A binder at this site has to cover greasy side chains and accommodate charged ones on the same patch of surface. Methionines, isoleucines and aromatic rings lie alongside glutamates, which are costly to take out of water unless something offers them hydrogen bonds in return. The target is a MIP18 family-like domain-containing protein from Chloroflexota, and the binder is a 118-residue nanobody. All structures here are computer models, and every effect on binding is a prediction drawn from them, not a measurement.

Target sequence: MKTQLKERKMDEQKVIQALSQVEHPEIGSTLVDLGMVKDIQVEGDHVSLKLVLPMLGIPPAIRDYMINSLQQAVADQGVKVQVALAEMTPQERQRFFMMEQQNWKG

Starting nanobody: QVKLEESGGGLVQAGGSLRLSCAASGRTFSEYSMGWFRQTPGKERELVAAIRLFTGSAHYADSVKGRFTISRDNAKSTVYLQMNSLKPEDTAVYYCAAREGSSPYRYWGPGTQVTVSS

The two are predicted to dock like this:
């Protein structure tokens, strides 16, 4: 019982760690550190999460790139990612823009 | 791939203004982050301004903050540089550049000359 629960938590931690390493395509930081990935729920071979955006109207190409990056990050673990979109709170957005300026890539 | 062409350069008196345009052609302008660079003879190109695809946030070199404004119009596949309060030290060839994500700027226009007379 405890050994199987510990192994399940280890598998969940590996999925969460892989998702936490996904970098933003334009900002020198990870999506998690930017506050853009929340509510990761691992259930068997599925993961649900929220992709939290600083504003509505984010260009579809970059949104889709980020969703694909999250899916690819855990593809070798046989896990499928389901992404729900959400919008940042004002406080989250303020922190996001500070990090965006601090991590400008050239 | 994207192809870039600048316009709007020329000769202007110190204190004057110019607006540079960079027309993009090719696939999917909306997938590129855009920037303006400038270069004087014998020096390396320096970043003047950049605008992110994701949020439209802008970044400026310290030497142009408050005087220059970068903007983009995805419907026209065009990025602009509004240059106000021009100084002789702004004299340079200005280049429009594009990149995908965090990669180096790989796509460049041929440049447009800006000359600011004292």
């Amino acid at each position: 019982m405890k050994t199987q629960l510990k192994e399940r938590k280890m598998d969940e931690q590996k999925v969460i760690q892989a998702l936490s390493q996904v970098e933003h395509p334009e900002i020198g930081s990870t999506l998690v550190d930017l506050g853009m990935v929340k509510d990761i729920q691992v259930e068997g071979d599925h993961v649900s999460l929220k992709l939290v955006l600083p504003m509505l109207g984010i260009p579809p190409a970059i949104r889709d790139y980020m969703i694909n990056s999250l899916q690819q990050a855990v593809a070798d673990q046989g896990v499928k990612v389901q992404v729900a979109l959400a919008e940042m709170t004002p406080q989250e957005r303020q922190r996001f823009f500070m990090m965006e300026q601090q991590n400008w890539k050239g | 791939q994207v192809k870039l062409e600048e316009s709007g350069g020329g000769l202007v008196q110190a204190g004057g203004s110019l607006r540079l345009s960079c027309a993009a052609s090719g696939r999917t302008f909306s997938e590129y982050s855009m920037g303006w660079f400038r270069q004087t003879p014998g020096k390396e190109r320096e970043l003047v301004a950049a605008i992110r695809l994701f949020t439209g946030s802008a970044h400026y070199a310290d030497s142009v903050k408050g005087r220059f404004t970068i903007s983009r119009d995805n419907a026209k596949s065009t990025v602009y540089l509004q240059m106000n309060s021009l100084k002789p030290e702004d004299t340079a060839v200005y280049y429009c550049a594009a990149r995908e994500g965090s990669s180096p700027y790989r796509y460049w226009g041929p440049g447009t000359q800006v000359t600011v007379s004292s």

Residues are numbered sequentially along each chain, without an antibody numbering scheme. At the start, CDR2 supplies most of the interface. Its F54 nestles among the target's H24, M36, P54, I58, I62, M66 and F96, while neighboring binder residues engage the target's E26, E100 and W104. Each variant is built on, and compared with, the best design so far, called the reference.

The first replacement is S57Y, in CDR2, where the serine hydrogen-bonds to the target's E100. Predicted affinity is lower. The variant cannot be docked with confidence, so its contacts are unknown. Tyrosine keeps a hydroxyl but carries it much farther from the backbone, probably too far to make the same bond.

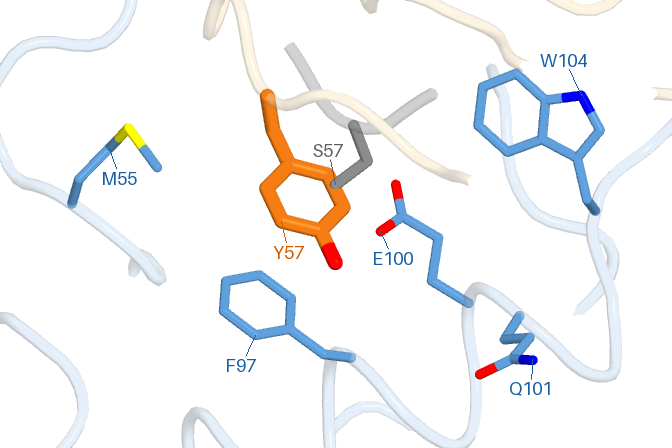
S57Y near the target's M55, F97, E100, Q101 and W104, with the old side chain in gray, the new one in orange and target residues in blue. Only one of the repeated predictions is pictured each time, with dashes for its possible hydrogen bonds; a bond that most other predictions lack is treated as absent in the text.

R52K alters a CDR2 arginine that lies against the target's E26, I27, E100 and W104, forming a salt bridge with E100 and a hydrogen bond to its backbone. This is expected to reduce affinity. Again no reliable binding geometry emerges. Since lysine preserves the charge, the arginine's contribution may depend more on its broad, flat end, which can both pack and donate hydrogen bonds.

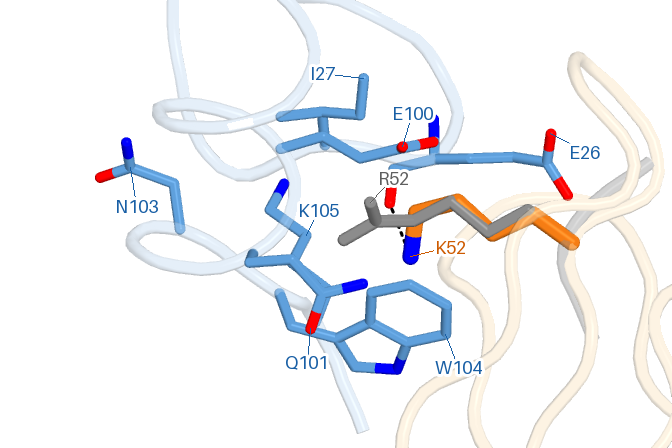
R52K among the target's E26, I27, E100, Q101, N103, W104 and K105.

In CDR3, G101L puts a side chain on a glycine that only grazes the target's P25 and E26. Predicted affinity is much higher, and the variant becomes the reference. The leucine rests against the target's P25, E26, I62 and Y65, and the neighboring binder residue S102 gains a hydrogen bond to Y65. The likely benefit is that a largely nonpolar patch is now covered, and giving up a flexible glycine may also steady the loop.

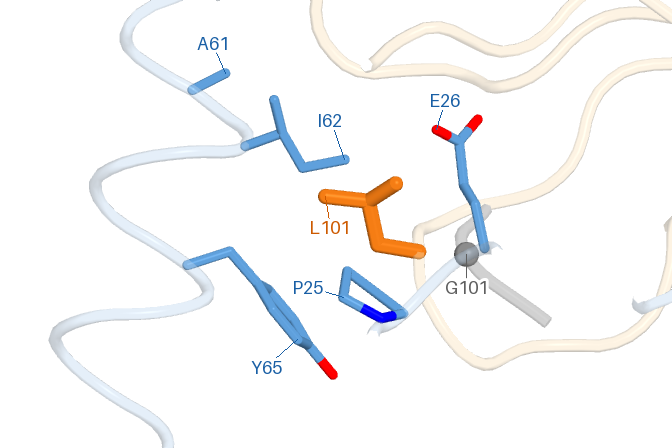
G101L with the target's P25, E26, A61, I62 and Y65.

S33D changes the CDR1 serine that hydrogen-bonds to the target's E26. The replacement is expected to reduce affinity sharply. Aspartate still touches E26, but it trades a hydrogen-bond donor for a negative charge right beside another, and the two carboxylates presumably repel.

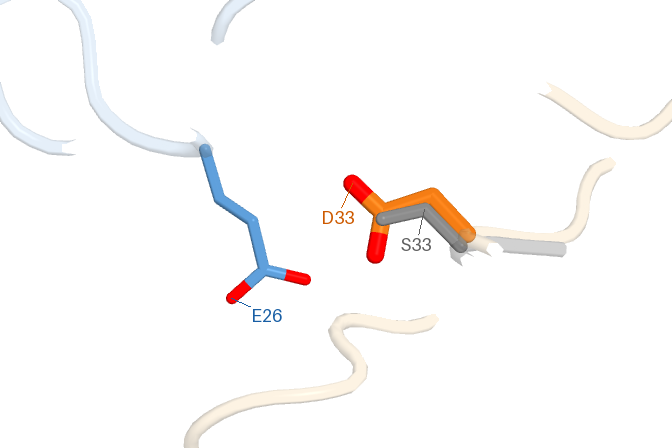
S33D next to the target's E26.

The binder's S102, in CDR3, makes a backbone-to-backbone hydrogen bond with the target's P25 as well as its bond to Y65. With S102Y, predicted affinity is lower. The ring lies against the target's P25 and Y65 and bonds to the backbone of E23, but both original hydrogen bonds disappear. Farther away, the binder's Y105 settles against the target's G106, and its F54 loses touch with the target's L53. The added surface apparently does not repay the loss of the serine's close polar fit.

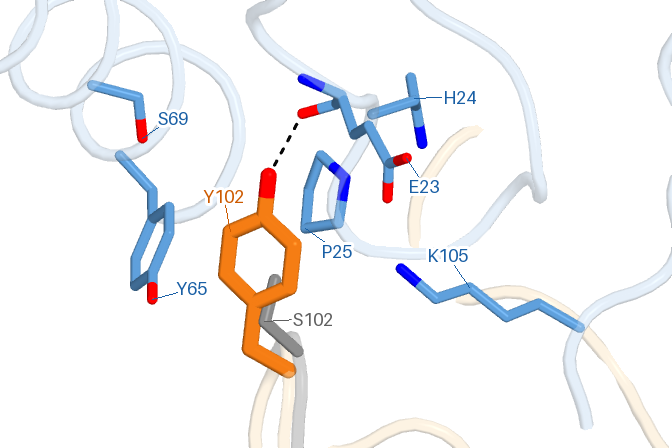
S102Y with the target's E23, H24, P25, Y65, S69 and K105.

T55N replaces a CDR2 threonine that touches the target's M55, F96 and F97 while hydrogen-bonding to E100. A large drop in affinity is predicted. Asparagine keeps the E100 bond and the M55 contact but leaves both phenylalanines, and the binder's F54 again parts from the target's L53. Threonine seems to suit this boundary between polar and greasy surface because it has a hydroxyl for one side and a methyl group for the other.

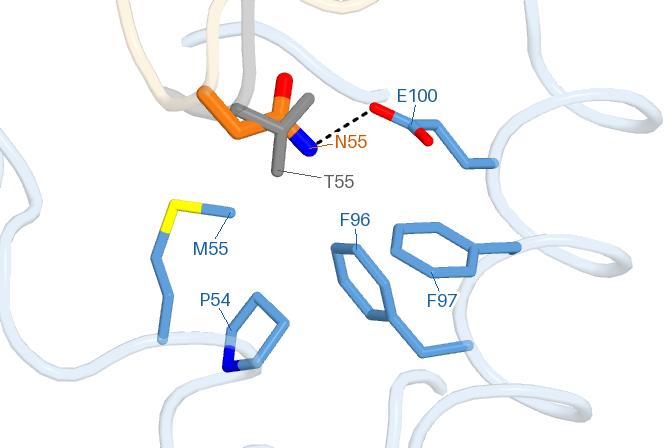
T55N with the target's P54, M55, F96, F97 and E100.

R99P is made in CDR3, at an arginine that lightly brushes the target's P25, E26 and K105. It is expected to reduce affinity. The proline packs against E26, and the binder's Y32 reaches the target's E26 and I62. The binder's R52 gains a salt bridge with E26 but loses its packing there and on I27, along with its bond to the E100 backbone. Proline's constrained backbone may be disturbing the surrounding residues, so even a lightly engaged position can matter.

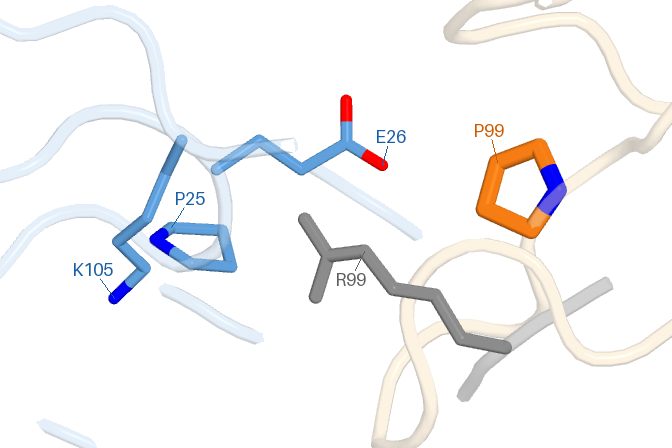
R99P near the target's P25, E26 and K105.

Y105G removes a CDR3 tyrosine that makes only glancing contact with the target's G106. Predicted affinity is essentially unchanged, and the reference is kept. The glycine has no persistent target contact, which suggests that the ring adds little directly. The model also loses the bond from the binder's S33 to the target's E26 and the contact of the binder's L53 with the target's P59, so a vanished contact does not always mean a predicted penalty.

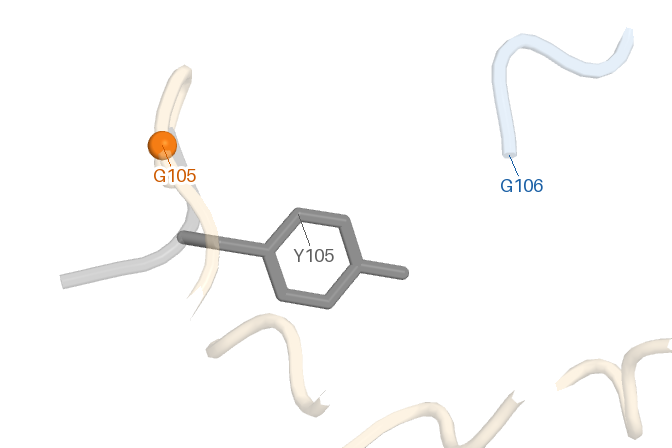
Y105G near the target's G106.

R52Y returns to the CDR2 arginine, which in the reference packs against the target's E26, I27, E100 and W104, bonds to the backbones of E26 and E100, and forms the E100 salt bridge. This replacement is expected to enhance affinity and is carried forward alongside G101L. Tyrosine keeps the same packing partners and hydrogen-bonds to the backbones of the target's E26 and K105, while the binder's S102 now also packs against Y65. The salt bridge is evidently dispensable. Taken with the lysine result, this suggests that the position needs a flat, hydrogen-bonding side chain more than a positive charge.

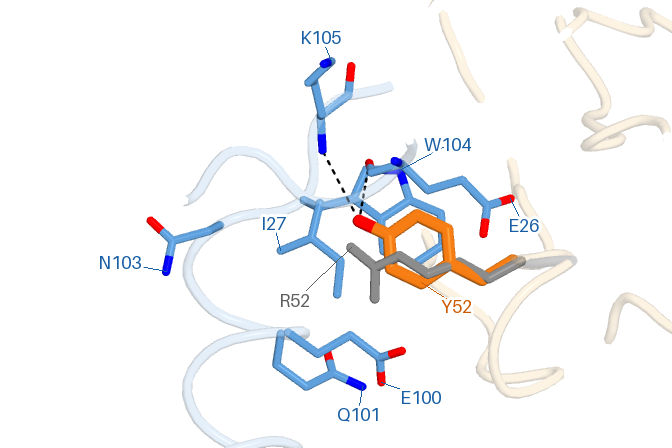
R52Y among the target's E26, I27, E100, Q101, N103, W104 and K105.

S33D is now tested with tyrosine at binder position 52, the serine still being bonded to the target's E26. Predicted affinity is far lower. This time the model gives no trustworthy placement of the binder, so there are no contacts to read, although the charge repulsion seen earlier remains a plausible cause.

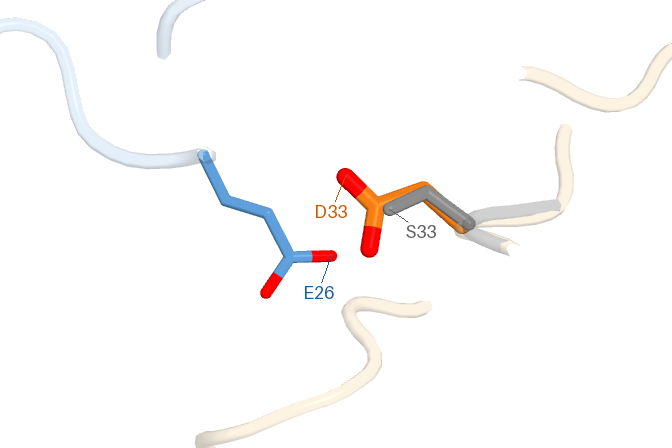
S33D beside the target's E26, with the variant laid onto the earlier design's pose.

S33V swaps the same serine, the partner of the target's E26, for a small uncharged side chain. It is expected to reduce affinity greatly. The binding geometry is again uncertain, but valine shows that the trouble at this position goes beyond charge. Neither valine nor charged aspartate can donate a side-chain hydrogen bond, so a small donor is probably what suits E26.

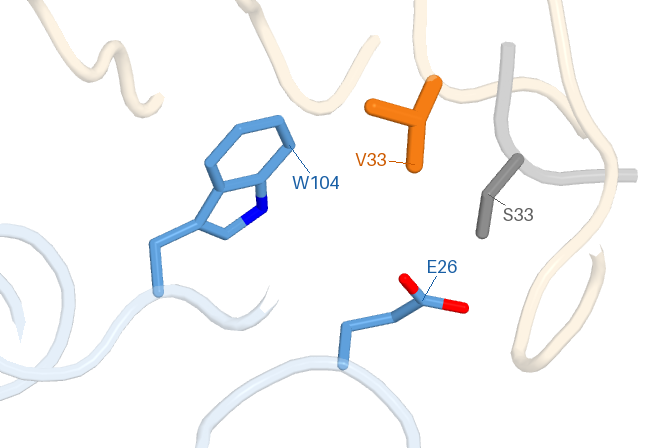
S33V near the target's E26 and W104.

S57I revisits the CDR2 serine that bonds to the target's E100. Here predicted affinity is much lower. Isoleucine gives up that bond and packs against the target's F97, which the binder's T55 no longer reaches, while the binder's R99 gains a bond to the target's P25 backbone. In effect, one contact with F97 replaces another and the glutamate loses a partner. Both this variant and the tyrosine point to a need for a short polar side chain.

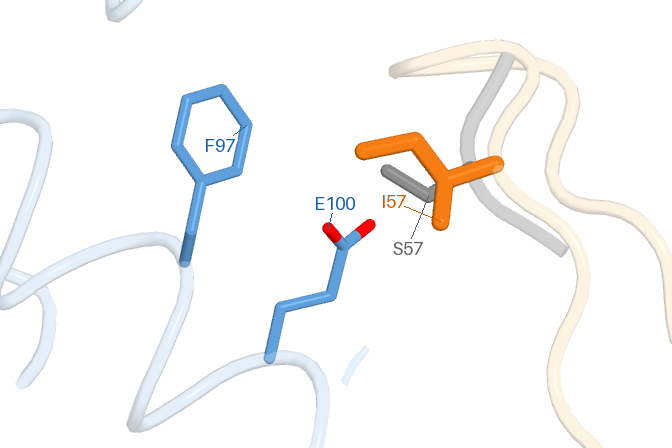
S57I with the target's F97 and E100.

L101F enlarges the CDR3 leucine that covers the target's P25, E26, I62 and Y65. Predicted affinity stays about level, so leucine remains in the reference. Phenylalanine covers the same residues and extends to the target's A61, but the binder's S102 loses its hydrogen bonds to P25 and Y65. The extra packing and the lost bonds may roughly cancel.

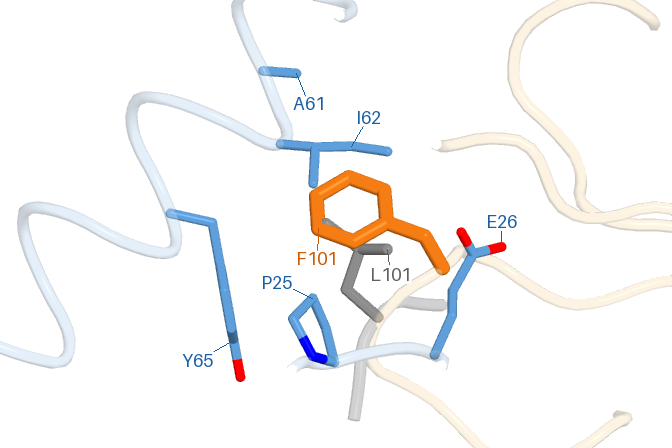
L101F with the target's P25, E26, A61, I62 and Y65.

L101G takes that leucine off the target's P25, E26, I62 and Y65, restoring the starting residue. The replacement is expected to reduce affinity substantially. Glycine hardly reaches P25 and E26, the binder's S102 lets go of the target's Y65, and the binder's Y52 loses its bond to the E26 backbone. Together, glycine, leucine and phenylalanine argue that this patch needs hydrophobic bulk, with some latitude in shape.

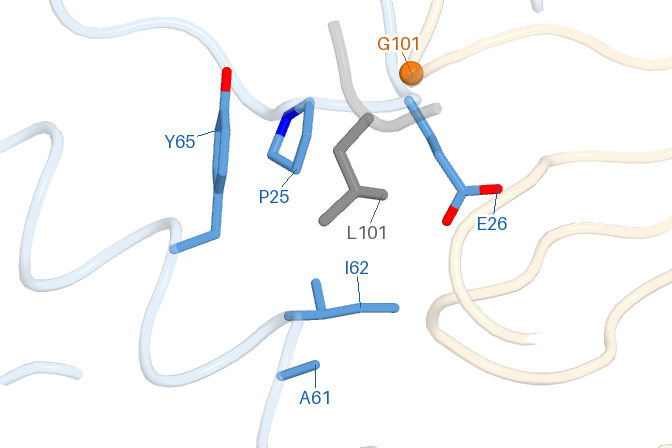
L101G with the target's P25, E26, A61, I62 and Y65.

S102Y is tried on the current reference, where the serine shares a backbone hydrogen bond with the target's P25 and both packs against and bonds to Y65. Predicted affinity is lower. Tyrosine keeps the P25 bond this time, touches the target's H24, P25 and Y65, and bonds to S69 and the E23 backbone. However, its hydrogen bond to Y65 is missing, as is the one from the binder's Y52 to the target's E26 backbone. The Y65 bond is lost in both S102Y variants and may be part of the cost, though its loss is tolerated in L101F.

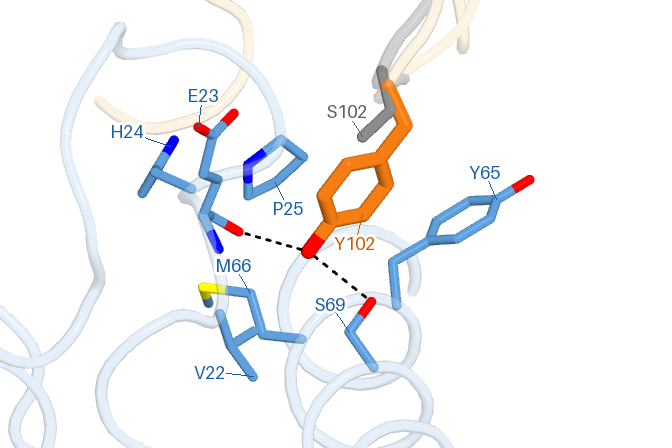
S102Y with the target's V22, E23, H24, P25, Y65, M66 and S69.

Y105T places a threonine where the binder's tyrosine skims the target's G106. This is expected to reduce affinity. Threonine makes no lasting target contact, yet hydrogen bonds shift across the interface. The binder's S102 loses those to the target's P25 and Y65, its Y52 switches from the E26 backbone to that of E100, and its A58 and R99 gain bonds to the target's Q101 and P25, respectively. Because glycine is tolerated here, the missing ring is not a sufficient explanation. The branched threonine may alter the shape of CDR3, but the contacts do not settle the matter.

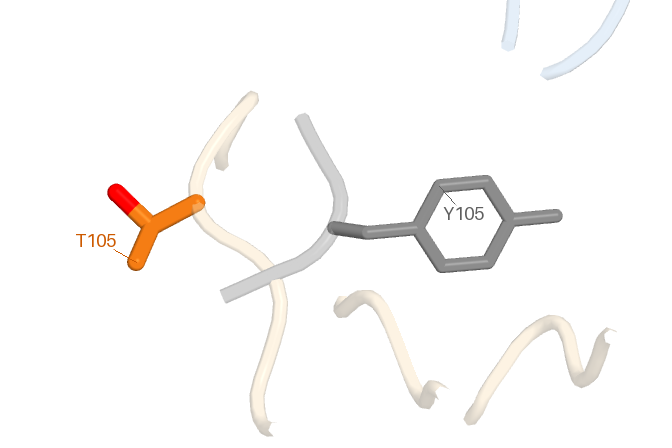
Y105T, with the old binder laid onto the new pose and no target residue close enough to be drawn.

H59V replaces a CDR2 histidine that hydrogen-bonds to the target's Q101 and lies against Q101 and W104. Predicted affinity is higher, and the variant becomes the reference. Valine touches only W104, while the backbone of the binder's A58 takes over bonding to Q101. The binder's R99 gains a bond to the target's K105 backbone, and its Y52 exchanges the E26 backbone for that of E100. A compact nonpolar side chain probably suits the tryptophan and lets the binder's backbone approach the glutamine.

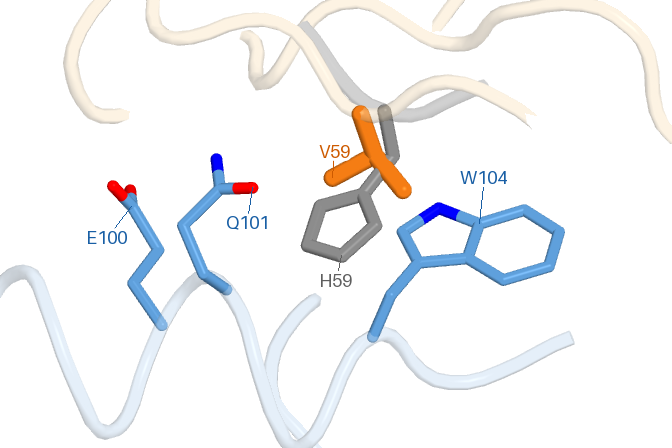
H59V with the target's E100, Q101 and W104.

The best design overall is R52Y+H59V+G101L. Its predicted affinity is far higher than that of the starting nanobody, and its interface is modelled with confidence.

Final nanobody: QVKLEESGGGLVQAGGSLRLSCAASGRTFSEYSMGWFRQTPGKERELVAAIYLFTGSAVYADSVKGRFTISRDNAKSTVYLQMNSLKPEDTAVYYCAARELSSPYRYWGPGTQVTVSS

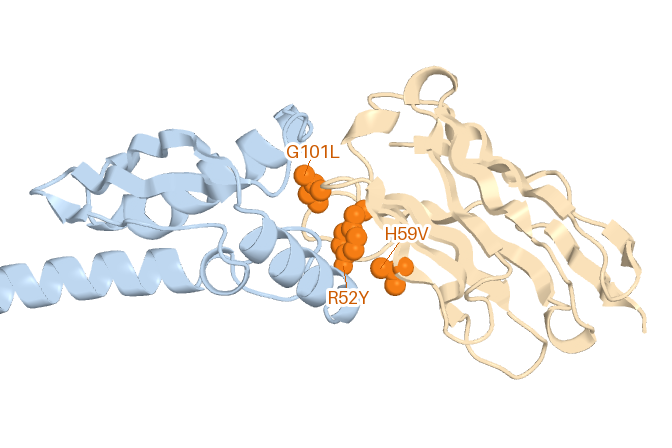
The whole final complex, with the target in pale blue, the binder in pale orange and the side chains that differ from the start as orange spheres.

For this target, the predictions favor hydrophobic cover with small hydrogen-bond donors facing the glutamates. The binder's F54 occupies the main greasy pocket, although no variant tests it. Binder position 101 wants leucine or phenylalanine over the target's P25, I62 and Y65. Position 52 favors a flat side chain, preferably tyrosine, across the target's E26, I27, E100 and W104, and position 59 favors valine over histidine against W104.

On the polar side, the predictions favor keeping the binder's S33 for the target's E26, S57 for E100, and S102 for P25 and Y65, with the binder's T55 serving both E100 and the nearby phenylalanines. They weigh against a negative charge or valine at binder position 33, bulky replacements for the other interface serines, lysine at 52, asparagine at 55, proline at 99, glycine at 101 and threonine at 105. Added bulk is expected to help where it covers open nonpolar surface, and to hurt where it displaces a small, well-placed polar group.